Changing a nanobody at its interface with an ESAT-6-like protein

The target, an ESAT-6-like protein from Paenibacillus: MTKIKINPEQLDEAAARFLACSQSNLDMAVELKAIIDGMSGEWEGVTRERFYQSYTGSHEQLQSVSETLKMIGEELKAISGRFRSADESS

The starting binder, a nanobody: EVQLVESGGGLVQAGGSLRLSCAASGSISSFLEMGWYRQAPGKQRVVVASILLLILYLYSNSVKGRFTISRDNAKNTVYLQMNSLKPEDTAVYYCWLQKNRSEEYWGQGTQVTVSS

Folding the sequences together gives this model.
């Protein structure tokens, strides 16, 4: 089983990457939703309803991924802060 | 609910070693972070070492090279091997497990006293 020793600086860098990826994924989700919403007035019938239902589920999954990446990034920063605080108090 | 029981503390001469154990009442493999904190007399509780996501190992600067955190998932136990102990390591040591942002568990603590 792999053990990886890291320090607060490496943790901050990883956190920044998670937060940036979260924002990028959210931006993509928002952009795609705007495109699809702009198309909804052009469609009618059962095919539109089936597509919209499938897309809505996919959009929710994209938002969930963004939230997860943000949560991980925020937790990594919190952990880094606890170790930095411990080092300052010693 | 998970209960944590620390053991292995005691009185030891400077330069000596102790091994702390933290037995959990449930599986530890699902926790985001597991670790050890300590609180010296008159000071705030601070982190000593932790395992994040089962594979990332972190140590405070004051213990690097002397302390080793480890885990045994089969026994639901987290360990802290403390070598080359110094009087400034004297503290109550607490086991801490965090499953998610709102769910964390603390042990009651075990006293470690290092005499010069």
């Amino acid at each position: 089983m792999t053990k990886i020793k890291i320090n607060p600086e490496q943790l901050d860098e990883a956190a920044a990457r998670f937060l940036a990826c979260s924002q990028s994924n959210l931006d993509m989700a928002v952009e795609l939703k705007a495109i699809i919403d702009g198309m909804s007035g052009e469609w009618e019938g059962v095919t539109r309803e089936r597509f919209y239902q499938s897309y809505t589920g996919s959009h929710e999954q994209l938002q969930s991924v963004s939230e997860t990446l943000k949560m991980i990034g925020e937790e990594l920063k919190a952990i880094s802060g606890r170790f930095r605080s411990a080092d300052e108090s010693s | 609910e998970v209960q944590l029981v620390e053991s292995g503390g005691g009185l030891v001469q400077a330069g000596g070693s102790l091994r702390l154990s933290c037995a959990a009442s449930g599986s530890i493999s699902s926790f985001l972070e597991m670790g050890w904190y300590r609180q010296a007399p008159g000071k705030q509780r601070v982190v000593v070492a932790s395992i994040l996501l089962l594979i990332l190992y972190l140590y405070s600067n004051s213990v690097k090279g002397r302390f080793t955190i480890s885990r045994d998932n089969a026994k639901n136990t987290v360990y802290l091997q403390m070598n080359s102990l110094k009087p400034e390591d004297t503290a109550v040591y607490y086991c801490w497990l965090q499953k998610n942002r709102s769910e964390e568990y603390w042990g009651q603590g075990t006293q470690v006293t290092v005499s010069s």

Residues are numbered sequentially along each chain, without an antibody numbering scheme. The site combines the target's extended N-terminal segment, around Lys3 to Ile6, with a helical face that includes Glu75, Ile79, Arg82 and Phe83. The binder meets it with its CDR loops and some framework residues.

All structures and outcomes here are computed predictions, and real binding may differ. Each round changes the parent, meaning the best design so far.

If you try S30K with K99P in the binder, what do you predict for binding? A predicted decline. Neither Ser30 in CDR1 nor Lys99 in CDR3 has a steady target contact, yet the variant cannot be placed confidently on the target. The contacts offer no explanation, and the starting design remains the parent.

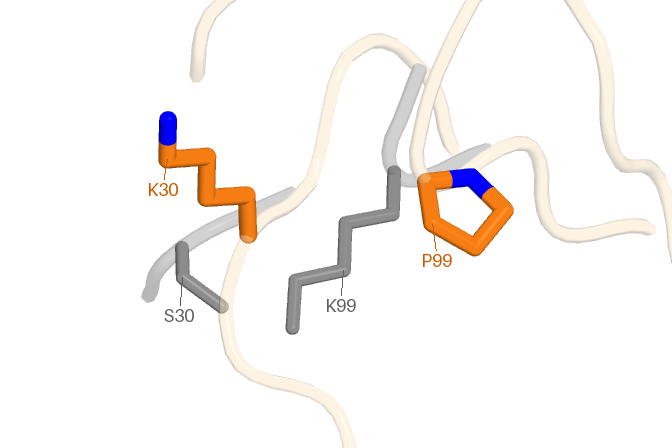
S30K and K99P, with no target residue near enough to draw; close-ups show old side chains in gray, new ones in orange and target residues in blue. Each close-up shows one of several predicted models, with close polar atoms joined by dashes; the text goes by what most predictions agree on, which may be fewer bonds.

Is the W96D variant a better predicted binder than the parent? Yes, by a large margin. Trp96, at the base of CDR3, only grazes the target's Arg82, whereas Asp96 forms a salt bridge with it, replacing the one from the binder's Glu33. Binder residues Leu32 and Leu52 gain packing on the target's Ile72 and Leu11, and Gln98 hydrogen-bonds to its Glu75. A small acid probably suits the arginine better than a bulky ring and lets neighbours settle. W96D is carried forward.

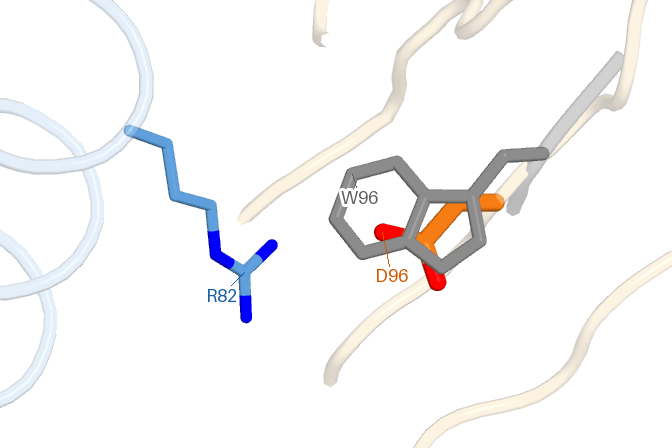
W96D beside the target's Arg82.

Are L58I and N100L together expected to enhance or reduce affinity? They are expected to enhance it. In CDR2, Leu58 packs on the target's Ile6, Leu11 and Phe83; Ile58 gives up Leu11 and adds Asn7 and Pro8. In CDR3, Leu100 keeps Asn100's contact with the target's Met71 and adds Ile72, which the binder's Leu32 releases. Both plausibly fit their hydrophobic surroundings, but this round cannot divide the credit. Both join the parent.

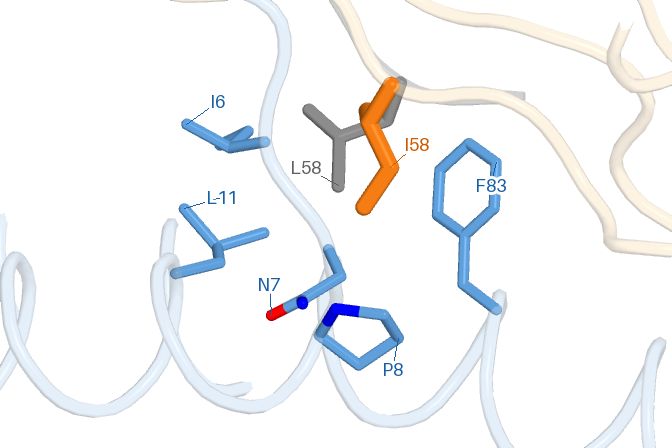
L58I among the target's Ile6, Asn7, Pro8, Leu11 and Phe83.

How does L52V affect the computed favourability of binding? It is essentially unaffected. Leu52 in CDR2 touches the target's Leu11, Leu76 and Ile79, while the shorter Val52 reaches only Ile79. The binder's Leu53 takes over Leu76, which may compensate. The parent stays.

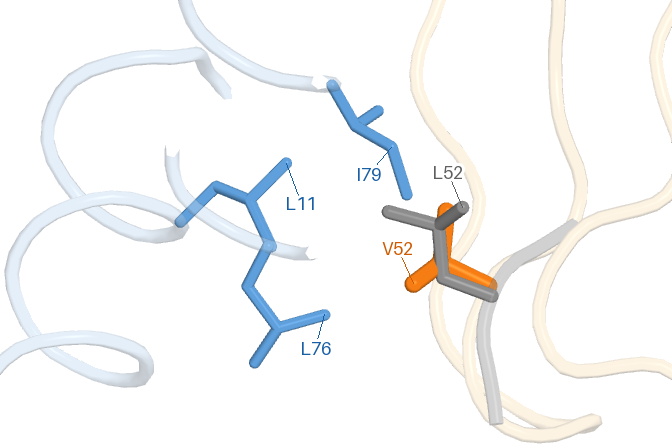
L52V with the target's Leu11, Leu76 and Ile79.

Is the target predicted to be bound less tightly after I58T? Yes, much less tightly in the model. Thr58 keeps the target's Ile6 and Phe83 and adds a hydrogen bond to the Ile6 backbone, but loses Asn7 and Pro8. Threonine is branched like isoleucine, though smaller and polar, and its hydrogen bond apparently cannot repay the lost hydrophobic packing. The change is dropped.

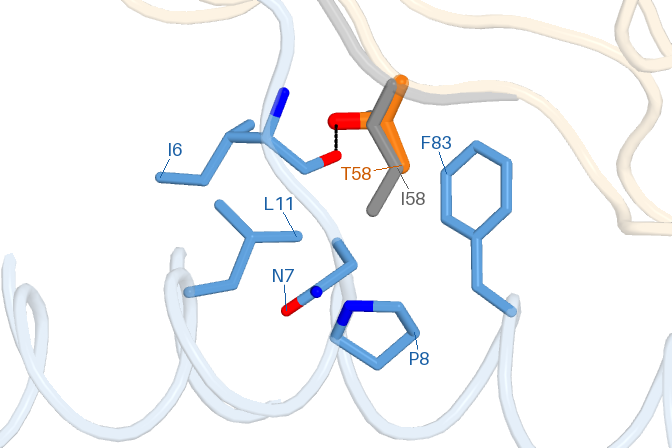
I58T among the target's Ile6, Asn7, Pro8, Leu11 and Phe83.

Is weaker binding predicted with K99P and L100N? No, the predicted binding is comparable. Position 99 stays clear of the target, and Asn100 loses Leu100's packing on the target's Met71 and Ile72. Other contacts shuffle, with the binder's Glu33 regaining its salt bridge to Arg82. The packing at position 100 seems dispensable here, and the parent is kept.

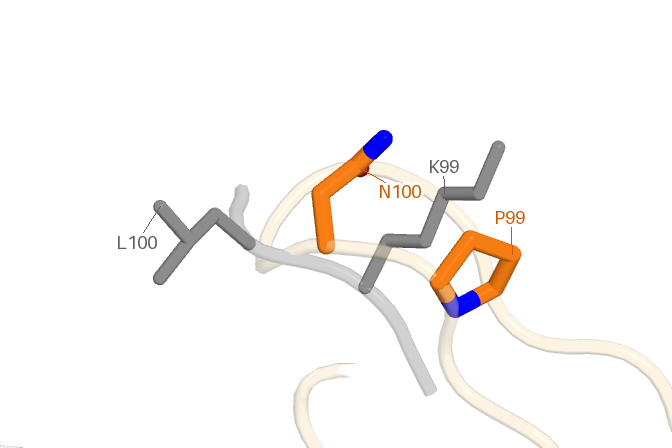
L100N and K99P, with the old binder laid onto the new pose and no target residue near enough to draw.

What would you predict for binding with S30K alone? Essentially no predicted change. Neither serine nor lysine at this CDR1 position makes a steady target contact, so the added charge has no evident partner. The parent stands.

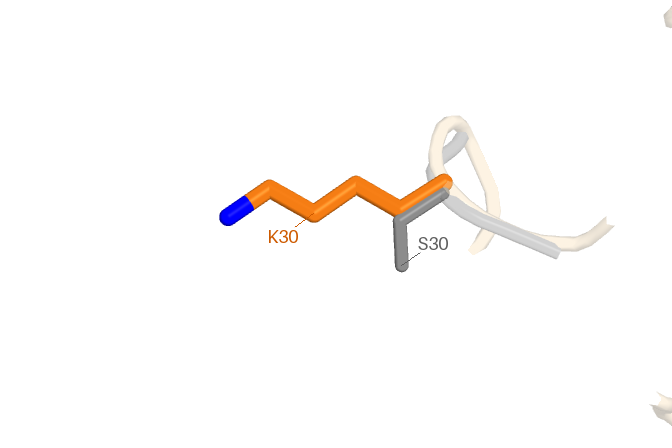
S30K, with no target residue near enough to draw.

Do L32N and Q98R together make a better predicted binder? No, it is predicted to bind worse. Asn32 loses Leu32's packing on the target's Glu75. In CDR3, Gln98 hydrogen-bonds to the target's Glu75 and Arg82, whereas Arg98 loses those bonds and puts a positive charge near Arg82. The binder's Glu104 also loses its salt bridge to that arginine, though Glu33 gains one. Repulsion and lost packing may both contribute, and neither change is kept.

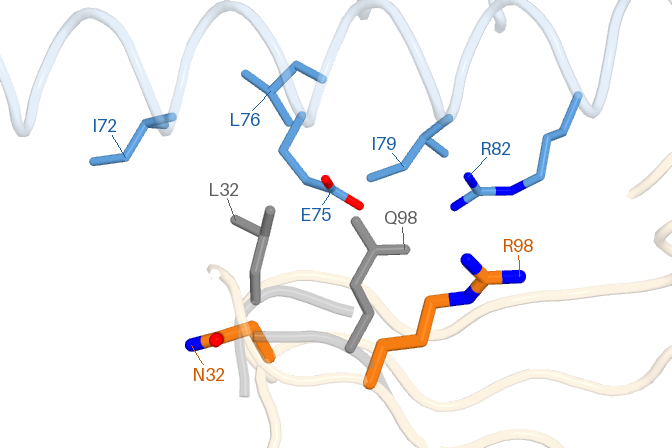
Q98R and L32N near the target's Ile72, Glu75, Leu76, Ile79 and Arg82.

Is S102R expected to raise or lower affinity? Neither is expected. Ser102 in CDR3 only brushes the target's Glu75, and Arg102 does the same. Opposite charges could pair, but no salt bridge appears, and the parent is unchanged.

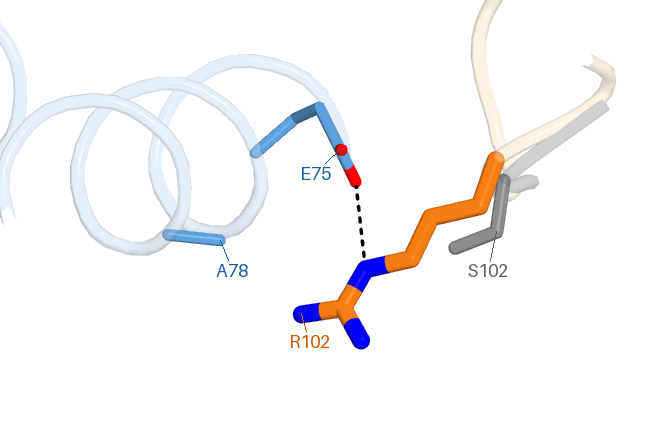
S102R near the target's Glu75 and Ala78.

What do I58Y and L100S do to the computed favourability of binding? It falls sharply in the model. The parent's Ile58 nestles against the target's Ile6, Asn7, Pro8 and Phe83, and Leu100 lies on Met71 and Ile72; the variant has no reliable placement. Since a polar residue at 100 is tolerated in round 6, the bulky tyrosine is the likelier cause, though it is not tested alone. Both are discarded.

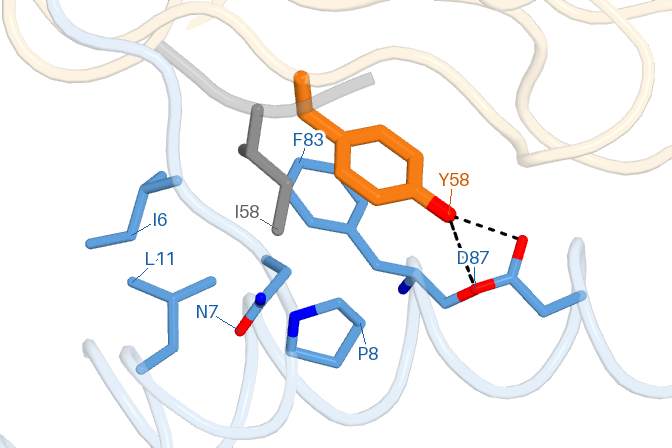
I58Y among the target's Ile6, Asn7, Pro8, Leu11, Phe83 and Asp87.

Does K99P alone loosen the predicted grip on the target? No, the modelled grip is about equal. Neither Lys99 nor Pro99 contacts the target steadily, and CDR3 appears to accept the stiffer backbone. The parent stays. Each change from round 1 is thus tolerated singly, although on a different parent, so that earlier decline remains unexplained.

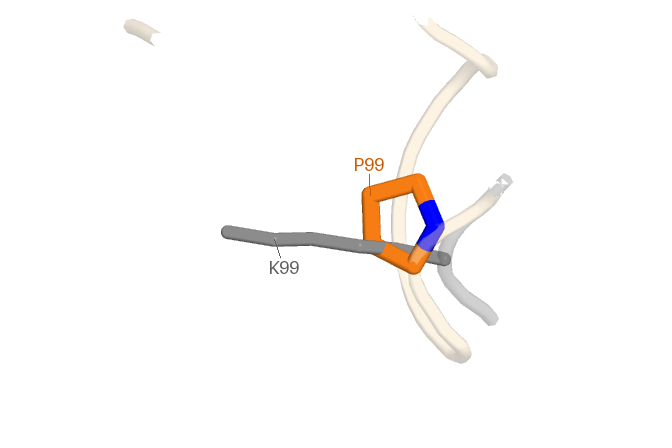
K99P, with no target residue near enough to draw.

Is the L52Q variant expected to bind less well than the parent? Yes, weaker binding is predicted. Gln52 keeps the target's Ile79 but loses Leu11 and Leu76, and the binder's Leu32, Glu33 and Tyr37 also lose packing. Valine gives up the same contacts at position 52 with no predicted cost, so the trouble is probably a polar amide in a hydrophobic patch. Leu52 is retained.

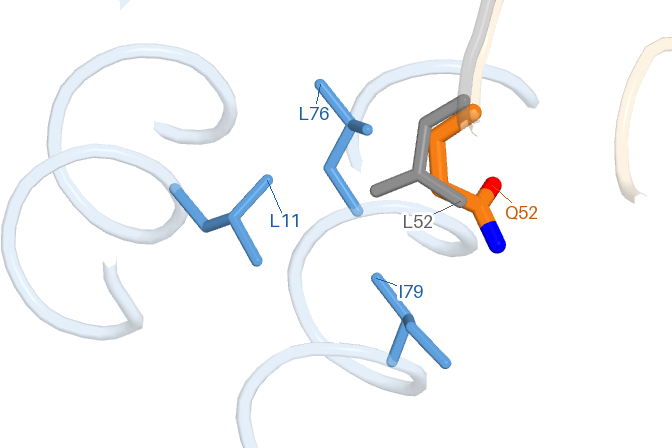
L52Q with the target's Leu11, Leu76 and Ile79.

If you try R101K, what do you expect for binding? About the same predicted strength. Arg101 in CDR3 rests on the target's Met71, while Lys101 keeps the charge but has no steady contact. That packing appears to matter little, and the parent stays.

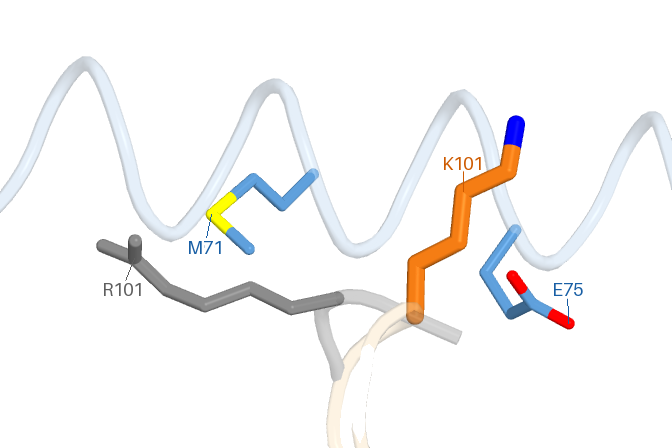
R101K near the target's Met71 and Glu75.

Is a variant with L56G and L100I predicted to beat the parent? No, it is predicted to bind worse. Ile100 preserves the contacts with the target's Met71 and Ile72. In CDR2, Leu56 packs on the target's Ile4 and Ile6, but Gly56 hardly reaches Ile4, and the binder's Ile55 loses its backbone hydrogen bond to that residue. Glycine removes a side chain and adds flexibility, making it the likelier cause, though it is not isolated. Neither change is kept.

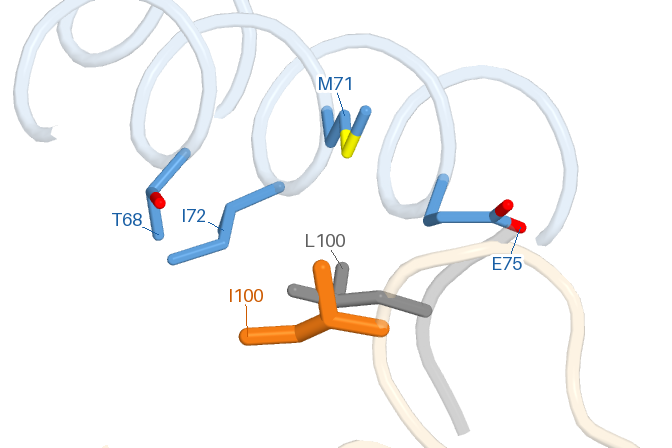
L100I near the target's Thr68, Met71, Ile72 and Glu75.

Is I55V expected to strengthen or weaken binding? Neither is expected. Ile55 and Val55 make the same backbone hydrogen bond with the target's Ile4. This CDR2 position seems to work through its main chain, which either branched residue can supply. The parent stands.

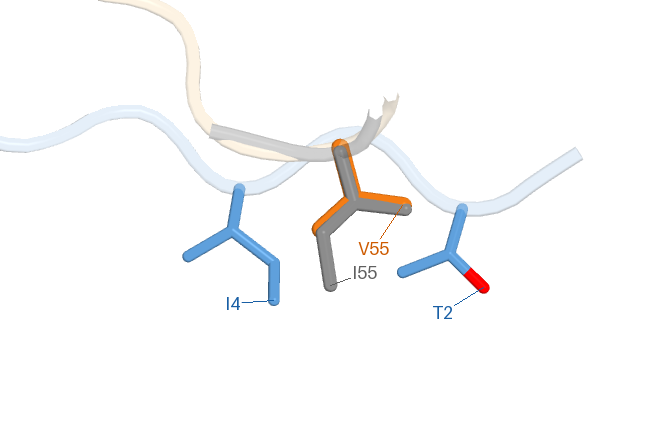
I55V beside the target's Thr2 and Ile4.

How does the computed favourability of binding respond to I58R? It drops steeply in the model. Ile58's packing on the target's Ile6, Asn7, Pro8 and Phe83 gives way to a complex that cannot be modelled with confidence. A long, charged side chain probably fits poorly in this largely nonpolar pocket. Ile58 is retained.

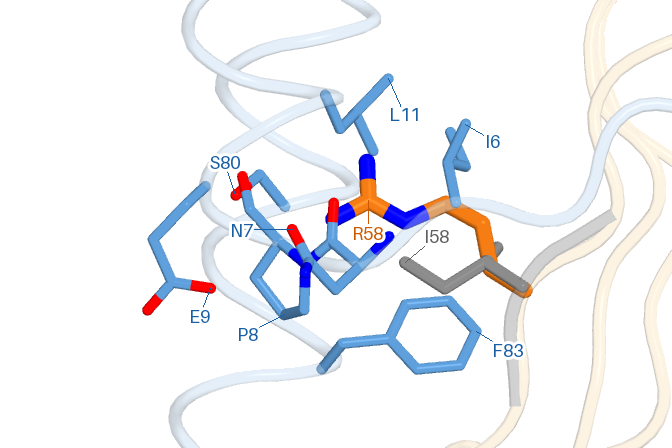
I58R laid onto the earlier design's pose, with target residues including Ile6, Pro8, Leu11 and Phe83.

Is the target predicted to be held less tightly after Y57F? No, about equally tightly in the model. Phe57 in CDR2 keeps Tyr57's packing on the target's Lys3 and its backbone hydrogen bonds with Ile4 and Ile6, losing only the contact with Lys5. The hydroxyl seems unnecessary, and the parent stays.

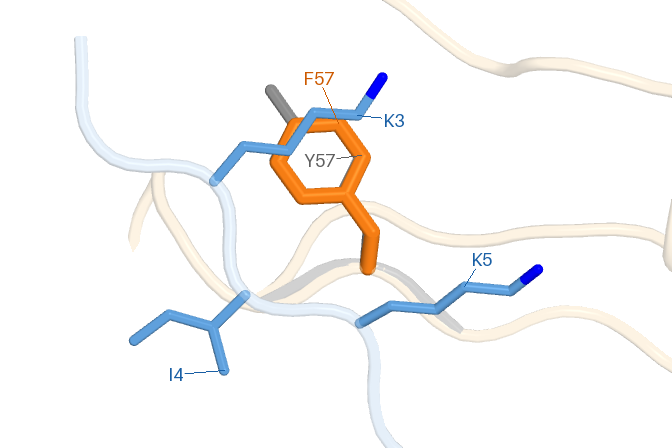
Y57F beside the target's Lys3, Ile4 and Lys5.

The best design is the one from round 3, carrying L58I, W96D and N100L: EVQLVESGGGLVQAGGSLRLSCAASGSISSFLEMGWYRQAPGKQRVVVASILLLILYIYSNSVKGRFTISRDNAKNTVYLQMNSLKPEDTAVYYCDLQKLRSEEYWGQGTQVTVSS

It is predicted to bind far better than the start, with moderate confidence in the modelled interface.

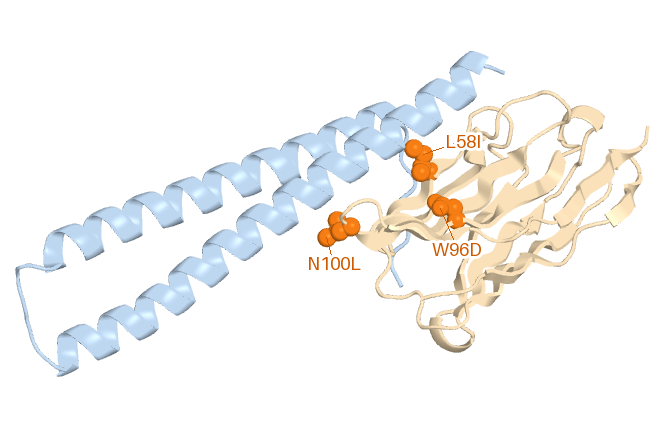
The final complex, with the target pale blue, the binder pale orange and the side chains that differ from the start as orange spheres.

For this target, the predictions favor a hydrophobic CDR2 that pairs its backbone with the target's Ile4 and Ile6 through binder positions 55 and 57. Position 58 is the most demanding of those tried: a medium aliphatic side chain such as isoleucine suits the pocket by the target's Ile6, Pro8 and Phe83, while threonine, arginine and probably tyrosine should be avoided. Keep leucine or valine at 52, against the target's Ile79, and probably leucine at 56.

Around the target's Arg82, the predictions favor acidic and hydrogen-bonding partners. Aspartate at binder position 96 is strongly preferred to tryptophan, although in the final model the steady polar contacts with Arg82 come from the binder's Tyr37, Gln98 and Glu104. Keep Leu32 and Gln98 against the target's Glu75, and be wary of positive charge beside Arg82. Binder positions 30 and 99 to 102 tolerate substitution and appear to carry less of the interface.